Scientist: How does a small helical protein grip a surface where greasy side chains lie among charged ones, when covering a charge costs it its water? The target is a putative pre-16S rRNA nuclease from an unclassified Candidatus Omnitrophota bacterium: MRRLGLDIGKVRIGVSISDEEGIIAFPLETLKHVSKDKDISAIRKIVEDRNVGEVIIGLPLDMKGTPGVEARHILDFTEELKKNISQDVKVWDERLSTLQIERDLINHDISRSNRRKNIDKLAAQLILQSYLDSVGRTSDDI

The starting binder has 71 residues and two helices: MTAEEYRRLREEIKQQQTNAPIRYMAAEGSEDPEKAKRKEEREMRRLNKKLMKVLRLEARAEREEERRRRQ

The predicted pose of the binder on its target:
Amino acid sequence: MRRLGLDIGKVRIGVSISDEEGIIAFPLETLKHVSKDKDISAIRKIVEDRNVGEVIIGLPLDMKGTPGVEARHILDFTEELKKNISQDVKVWDERLSTLQIERDLINHDISRSNRRKNIDKLAAQLILQSYLDSVGRTSDDI
Amino acid sequence: MTAEEYRRLREEIKQQQTNAPIRYMAAEGSEDPEKAKRKEEREMRRLNKKLMKVLRLEARAEREEERRRRQ
Repeated sequence: MRRLGLDIGKVRIGVSISDEEGIIAFPLETLKHVSKDKDISAIRKIVEDRNVGEVIIGLPLDMKGTPGVEARHILDFTEELKKNISQDVKVWDERLSTLQIERDLINHDISRSNRRKNIDKLAAQLILQSYLDSVGRTSDDI
Repeated sequence: MTAEEYRRLREEIKQQQTNAPIRYMAAEGSEDPEKAKRKEEREMRRLNKKLMKVLRLEARAEREEERRRRQ
């Protein structure tokens, strides 16, 4: 099934999407945060237009694996999204740092301006790919 | 190979997996964006197949090492 990945930030939401088989994640787009209702409406439109079967939301934990203020905000958003779409919505534990993604962009000579534009959807791609790799591993064992 | 050796190989493959999506995004600015995107998609699929193989071998090595510790 096709899956959507979300990196929900304060200013922007990074969006990634898988292939139809749910094997490879691609960066898709970056949404500007406007309001919870408008953000959910934009996500719902993507889910419907792209025939998405499942949504994966990154959940940032602190260094001790404990949810902080930002994680609670994401959990609240997740519950509201579940009320507004029929597809499954899951959180996925992410501990990847924006610094690691930015370091990788520098290694590819991406400009500072383009790095900011691309970080959010790359973070969403990493979240989604990590989830897809986990699911693919267990499916092969069974 | 040991489970630790497979873990290192997995980490190398994951680093390469990070690079291809960056090039996929950058392909929109290339001379032939559709061709460049298809090239990077093929690389991402190749790396994924390699990763899945290494993950299976790592899991098998972990089970064998655990079994030996129980004896």

Colleague: The structures and all effects on binding are a model's predictions, presumably reasonable guesses, and none is measured. Replaced residues are always the binder's, and the partners they touch are the target's.

Scientist: Take aspartate in place of Asn19, tyrosine in place of Arg45 and phenylalanine in place of Leu55. Asn19 has no steady partner, Arg45 pairs with the target's Asp19 and touches Ile24, and Leu55 meets Arg137. Is this mutant a predicted improvement?

Colleague: Yes, and it becomes the parent sequence, the best so far, on which we build. Tyr45 hydrogen-bonds to the target's Asp19 and covers Ile23 and Ile24, so its ring plausibly suits that mixed loop. Phe55 keeps Arg137, while the binder's Asp19 touches His108, near the like charge of Asp104. No replacement can take sole credit.

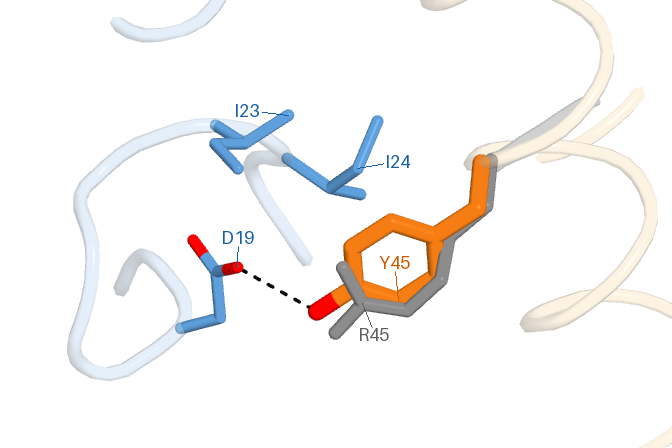
Tyrosine in place of Arg45 beside target Asp19, Ile23 and Ile24, with the old side chain gray, the new one orange and the target's residues blue. The close-ups each come from a single predicted structure, whose polar contacts are dashed; the text counts only contacts that most of the models share.

Scientist: Ile22, on the first helix, lies against Asp104, Leu105, His108 and Leu122. Tell me if lysine in its place compromises predicted binding.

Colleague: Yes, it does. Lys22 forms a salt bridge with Asp109 but keeps only Leu122 of the old partners. The ion pair probably cannot repay the lost hydrophobic packing.

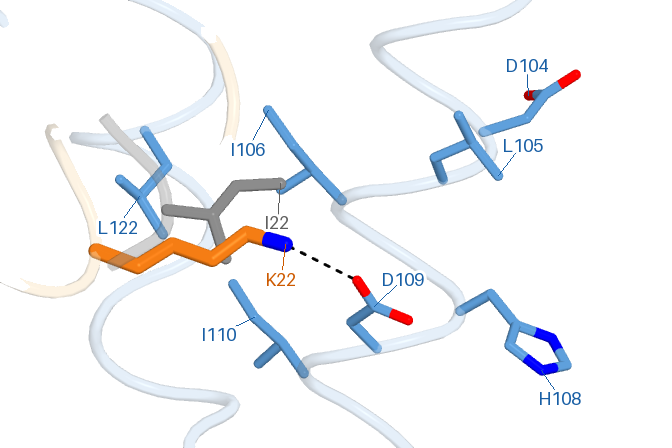
Lysine in place of Ile22, with target Asp104, Leu105, His108, Asp109 and Leu122.

Scientist: Good or bad for modelled binding: arginine in place of Gln17, glutamine in place of Asp19 and leucine in place of Met25? Gln17 grazes Gln129 and Asp133, Asp19 touches His108, and Met25 contacts Pro27, Asn118, Lys121 and Leu122.

Colleague: Good, so all three enter the parent sequence. Arg17 rests on Gln129 and pairs with Asp133, Gln19 hydrogen-bonds to Asp104 and His108, and Leu25 keeps all but Lys121. Better charge matching may explain the gain.

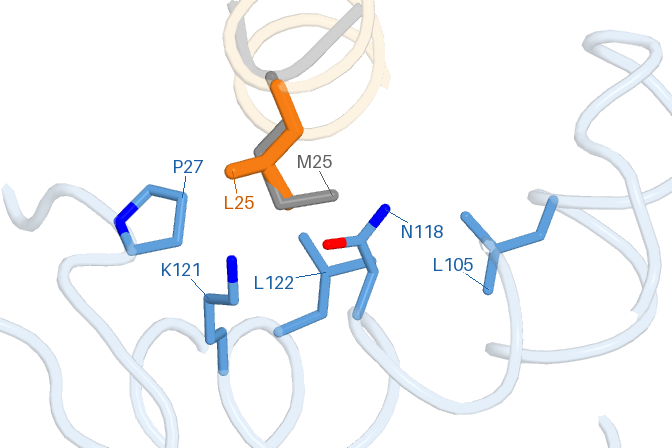
Leucine in place of Met25, with target Pro27, Asn118, Lys121 and Leu122.

Scientist: What verdict would you give leucine in place of Ile22, valine in place of Leu25, lysine in place of Arg60 and aspartate in place of Arg63? The first two hold the patches around Leu122, while the arginines lack steady contacts.

Colleague: Very unfavourable; predicted binding falls sharply. Leu22 and Val25 keep the same partners, and the other two still have none, so the contacts don't explain it. Side-chain shape may matter.

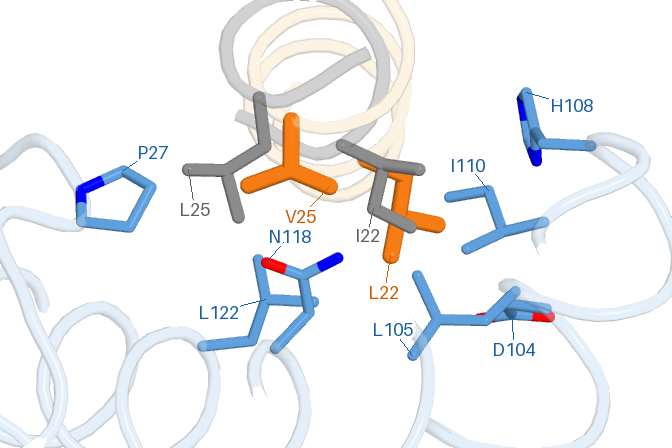
Leucine in place of Ile22 and valine in place of Leu25, with target Pro27, Leu105, His108 and Leu122.

Scientist: Suppose I introduce leucine in place of Arg23, glutamate in place of Tyr24, tyrosine in place of Arg56 and leucine in place of Ala59. Arg23 touches His108, Tyr24 lies on Phe26 and Pro27, and the others have no regular partner. What happens?

Colleague: Predicted binding decreases greatly, and the model finds no reliable placement for the binder. Trading an aromatic ring for a charge beside Phe26 is one suspect among four.

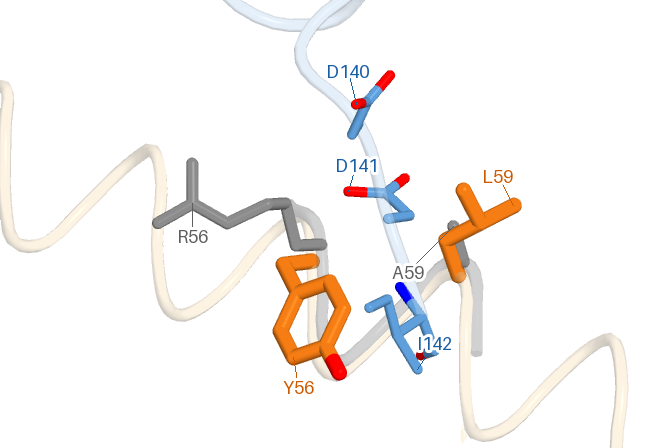
Tyrosine in place of Arg56 and leucine in place of Ala59, overlaid on the parent's pose near target Asp140, Asp141 and Ile142.

Scientist: Does binding get worse or better with alanine in place of Tyr45, which spans the target's Asp19, Ile23 and Ile24?

Colleague: Much worse, the model suggests. Ala45 only brushes Ile24. This lone replacement implies that the tyrosine's packing, its hydrogen bond or both matter greatly.

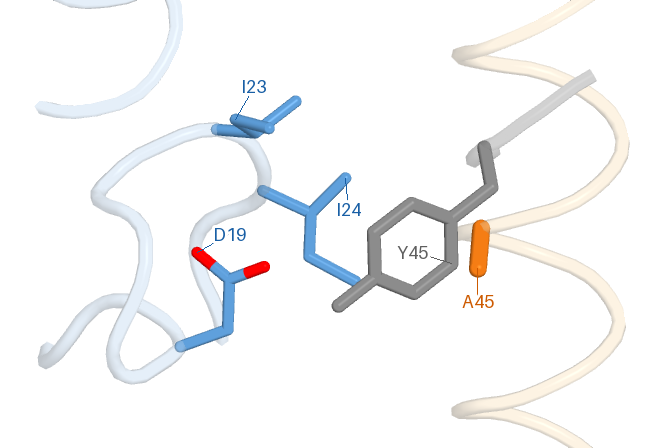
Alanine in place of Tyr45, with target Asp19, Ile23 and Ile24.

Scientist: Glu66, late in the second helix, has no steady contact. Is alanine in its place an improvement?

Colleague: No, it is predicted to be on par, and the parent sequence stays. Ala66 also touches nothing, so the position probably matters little.

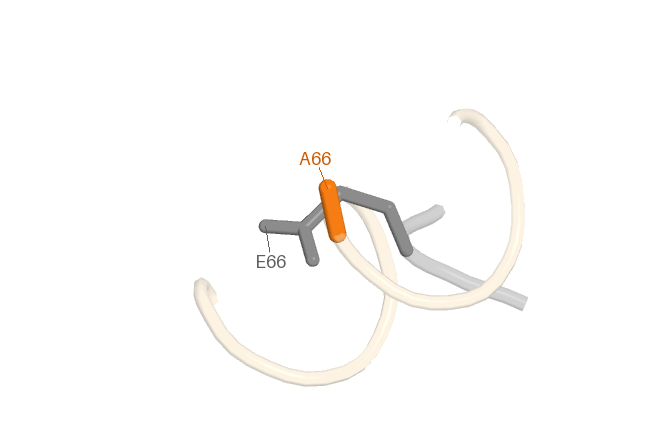
Alanine in place of Glu66, with no target residue near enough to draw.

Scientist: Does glycine in place of Arg63, also without a partner, compromise binding?

Colleague: No, modelled binding is about intact, though we keep the arginine. Gly63 makes no lasting contact. Glycine can loosen a helix, but apparently at little cost here.

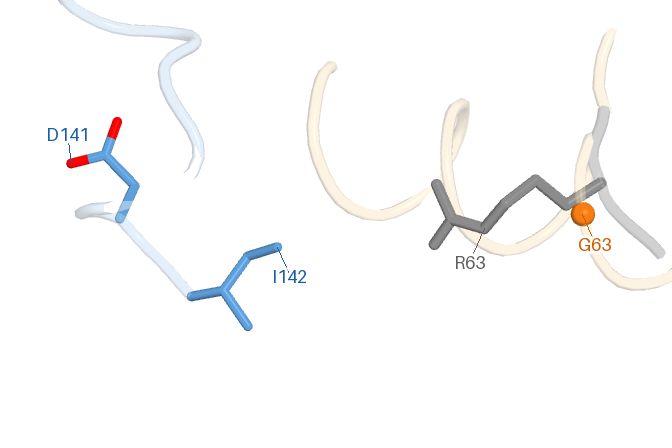
Glycine in place of Arg63, with target Asp141 and Ile142.

Scientist: Good or bad: threonine in place of Arg23, isoleucine in place of Leu25, arginine in place of Met52 and histidine in place of Arg56? Arg23 meets His108, Leu25 meets Pro27, Asn118 and Leu122, Met52 covers Asp133 and Gly136, and Arg56 is free.

Colleague: Very bad for predicted binding. Thr23 hardly reaches His108, Ile25 trades Pro27 for Ile110, Arg52 leaves its partners and skims Ile23, and His56 stays free. Packing lost on both helices may add up.

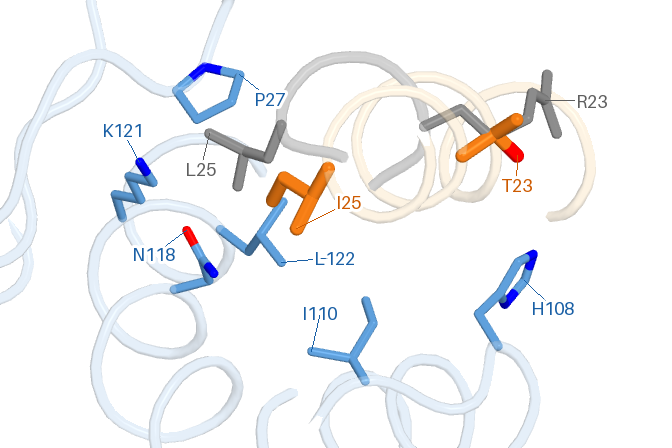
Isoleucine in place of Leu25 and threonine in place of Arg23, with target Pro27, His108, Ile110 and Leu122.

Scientist: And your verdict on tryptophan in place of Arg23, glycine in place of Leu25, threonine in place of Ala26 and valine in place of Leu51? The first two have those same partners, while Ala26 grazes Ile110 and Leu51 grazes Asp133.

Colleague: Unfavourable; computed binding drops steeply, with no trustworthy pose. Glycine removes a packing side chain and may weaken the helix, though the blame cannot be assigned.

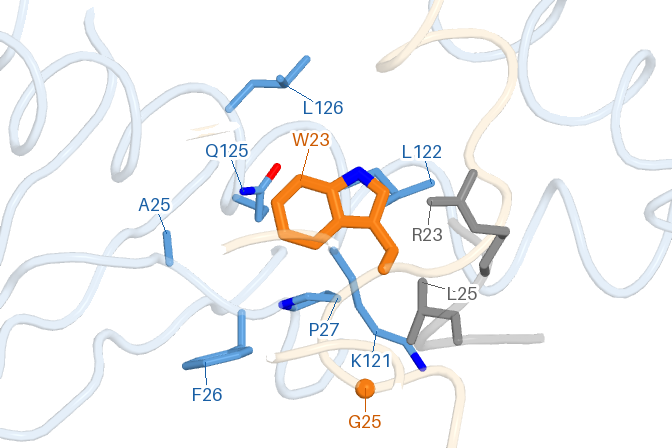
Tryptophan in place of Arg23 and glycine in place of Leu25, overlaid on the parent's pose near target Phe26, Pro27 and Leu122.

Scientist: What happens with only aspartate in place of Tyr24, the ring against Phe26 and Pro27?

Colleague: Expected binding decreases drastically, and the binder finds no convincing position. A short carboxylate seems a poor cover for that nonpolar strand surface, which also fits the earlier mutant carrying glutamate there.

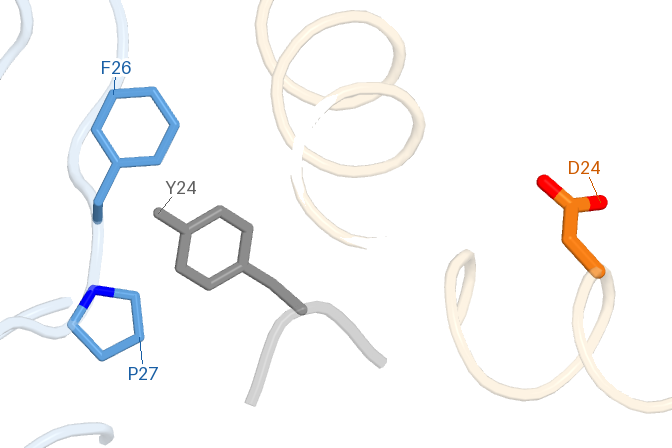
Aspartate in place of Tyr24, overlaid on the parent's pose beside target Phe26 and Pro27.

Scientist: Worse or better with aspartate in place of Glu41, arginine in place of Leu51 and glutamine in place of Arg56? Glu41 leans on Phe26, Leu51 skims Asp133, and Arg56 has no steady partner.

Colleague: Far worse, by prediction. The pose is too uncertain to read contacts from, so the cause stays open.

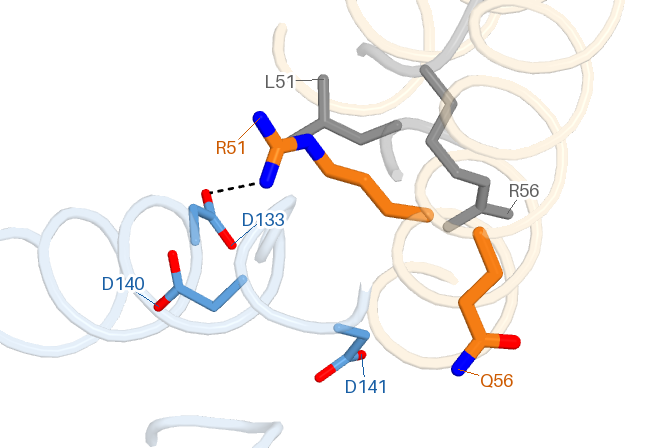
Arginine in place of Leu51 and glutamine in place of Arg56, with target Asp133, Asp140 and Asp141.

Scientist: Is it an improvement to have aspartate in place of Gln19, lysine in place of Arg23 and arginine in place of Tyr45? Gln19 bonds to Asp104 and His108, Arg23 touches His108, and Tyr45 covers the Ile23 loop.

Colleague: No, it is a predicted step backward. Arg45 pairs with the target's Asp19 but misses Ile23, Lys23 loses His108, and the binder's Asp19 sits near Asp104. Binder Pro21 and Tyr24 lose their packing too, which new salt bridges apparently cannot offset.

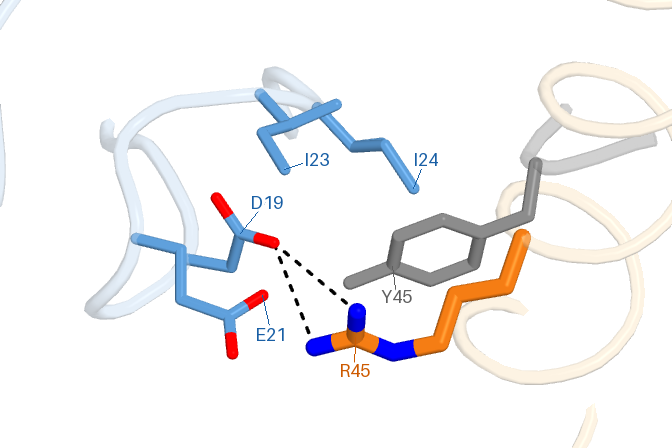
Arginine in place of Tyr45, with target Asp19, Glu21, Ile23 and Ile24.

Scientist: Tell me if methionine in place of Ala26, which scarcely reaches Ile110, compromises binding.

Colleague: It doesn't; it strengthens predicted binding and joins the parent sequence. Met26 lies against His108 and Ile110, although binder Arg23 eases off His108. The longer, flexible chain probably covers surface that alanine leaves bare.

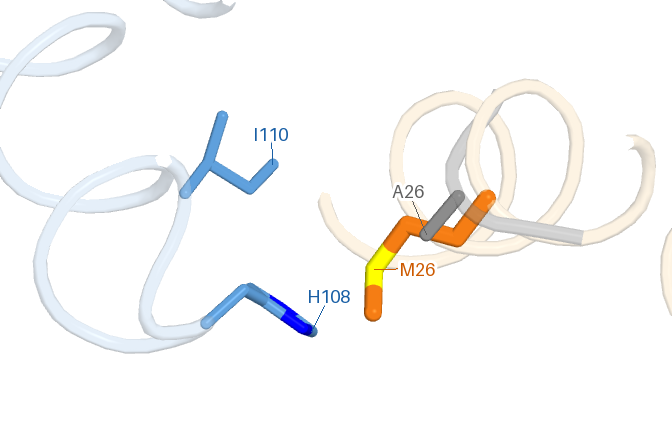
Methionine in place of Ala26, with target His108 and Ile110.

Scientist: Good or bad: glutamate in place of Lys14, histidine in place of Ile22 and arginine in place of Phe55? Lys14 has no steady contact, Ile22 fills the Leu105 patch, and Phe55 rests on Arg137.

Colleague: Bad, in the prediction. Glu14 stays free, Arg55 pairs with Asp133, and His22 touches only Ile110 and Leu122. Binder Met26 loses both partners and Gln19 its bond to Asp104, so the first helix may sit less well.

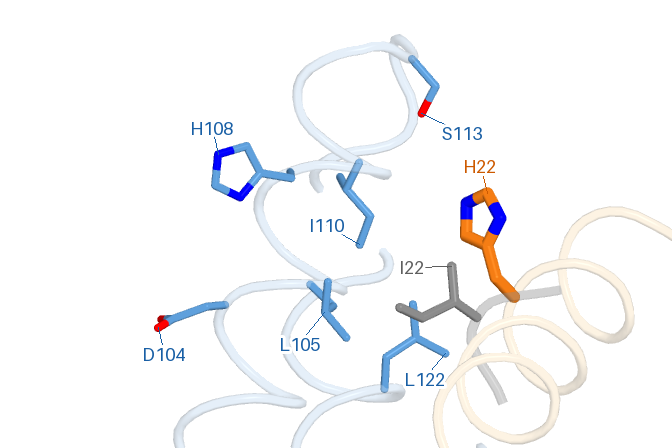
Histidine in place of Ile22, with target Leu105, His108, Ile110 and Leu122.

Scientist: What verdict for aspartate in place of Gln19 alone? The glutamine hydrogen-bonds to Asp104 and His108.

Colleague: Strongly unfavourable; modelled binding goes down. The aspartate keeps His108 but loses Asp104, and binder Met26 slips off His108. Unlike an amide, a carboxylate cannot donate a hydrogen bond to Asp104, which seems costly in this setting.

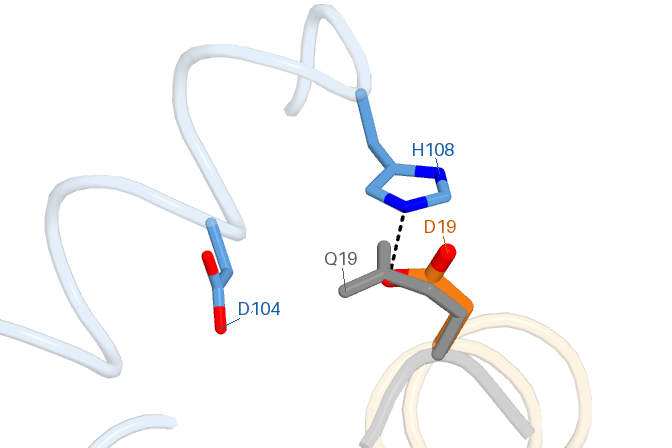
Aspartate in place of Gln19, with target Asp104 and His108.

Scientist: Say I introduce leucine in place of Arg17, phenylalanine in place of Gln19 and tyrosine in place of Arg23. Arg17 holds Gln129 and Asp133, Gln19 has its hydrogen bonds, and Arg23 now brushes His108. What happens?

Colleague: Predicted binding decreases a great deal. Leu17 has no partner, Phe19 presses on Asp104 and His108, and Tyr23 meets His108. The added packing probably cannot replace the salt bridge and hydrogen bonds.

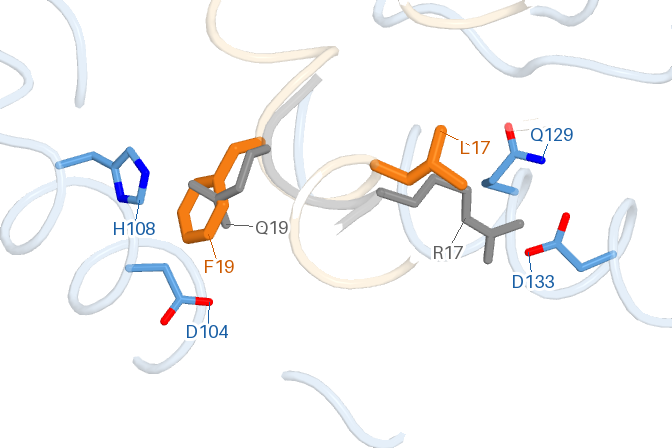
Phenylalanine in place of Gln19 and leucine in place of Arg17, with target Asp104, His108, Gln129 and Asp133.

Scientist: Worse or better with aspartate in place of Gln19, methionine in place of Pro21, glutamine in place of Gly29 and threonine in place of Glu41? Gln19 bonds as before, Pro21 touches Gln125, Gly29 is free, and Glu41 leans on Phe26.

Colleague: Better, the model says, and all four are kept. Met21 spans Phe26, Pro27 and Gln125, Gln29 hydrogen-bonds to Asn114, and Thr41 only skims Phe26. The binder's Asp19 bonds to His108. Since that replacement alone is harmful, the others presumably outweigh it or alter its setting.

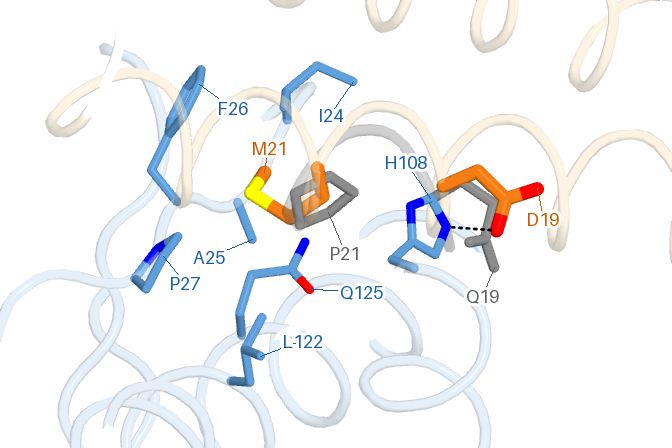
Methionine in place of Pro21 and aspartate in place of Gln19, with target Phe26, Pro27, His108 and Gln125.

Scientist: Which design comes out best overall?

Colleague: That one, predicted to bind far better than the start, with a confidently modelled interface: MTAEEYRRLREEIKQQRTDAMIRYLMAEQSEDPEKAKRKETREMYRLNKKLMKVFRLEARAEREEERRRRQ

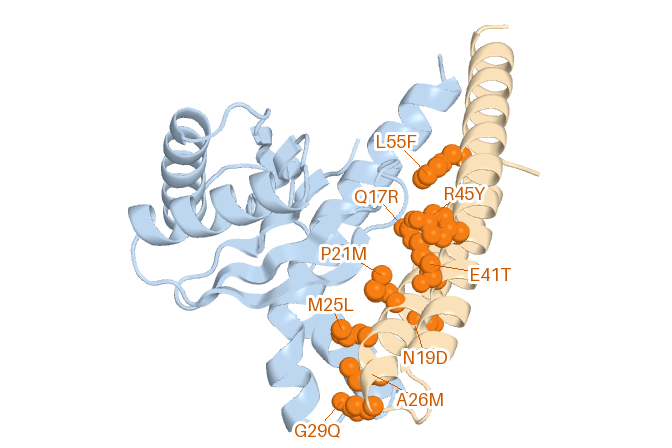
The whole final complex, target pale blue and binder pale orange, with side chains that differ from the start as orange spheres.

Scientist: So what does this target want from a binder?

Colleague: The predictions favor nonpolar coverage from the first helix: Met21 and Tyr24 on the target's Phe26, Ile22 against Leu105 and His108, Leu25 on Pro27 and Leu122, and Met26 on Ile110. On the second, they favor Tyr45 over the Ile23 loop, with Met52 on Gly136 and Phe55 on Arg137. Single replacements support binder positions 22, 24, 26 and 45 most directly.

Around that packing they favor matched polar groups, such as binder Arg17 with Asp133 and Gln29 with Asn114. Position 19 suits a hydrogen-bonding partner for His108, with glutamine preferred in the only direct comparison, although the best design carries aspartate. Positions 63 and 66 look tolerant. The predictions argue against lysine at 22, an acid at 24, a small side chain at 45, and giving up nonpolar packing to gain a salt bridge.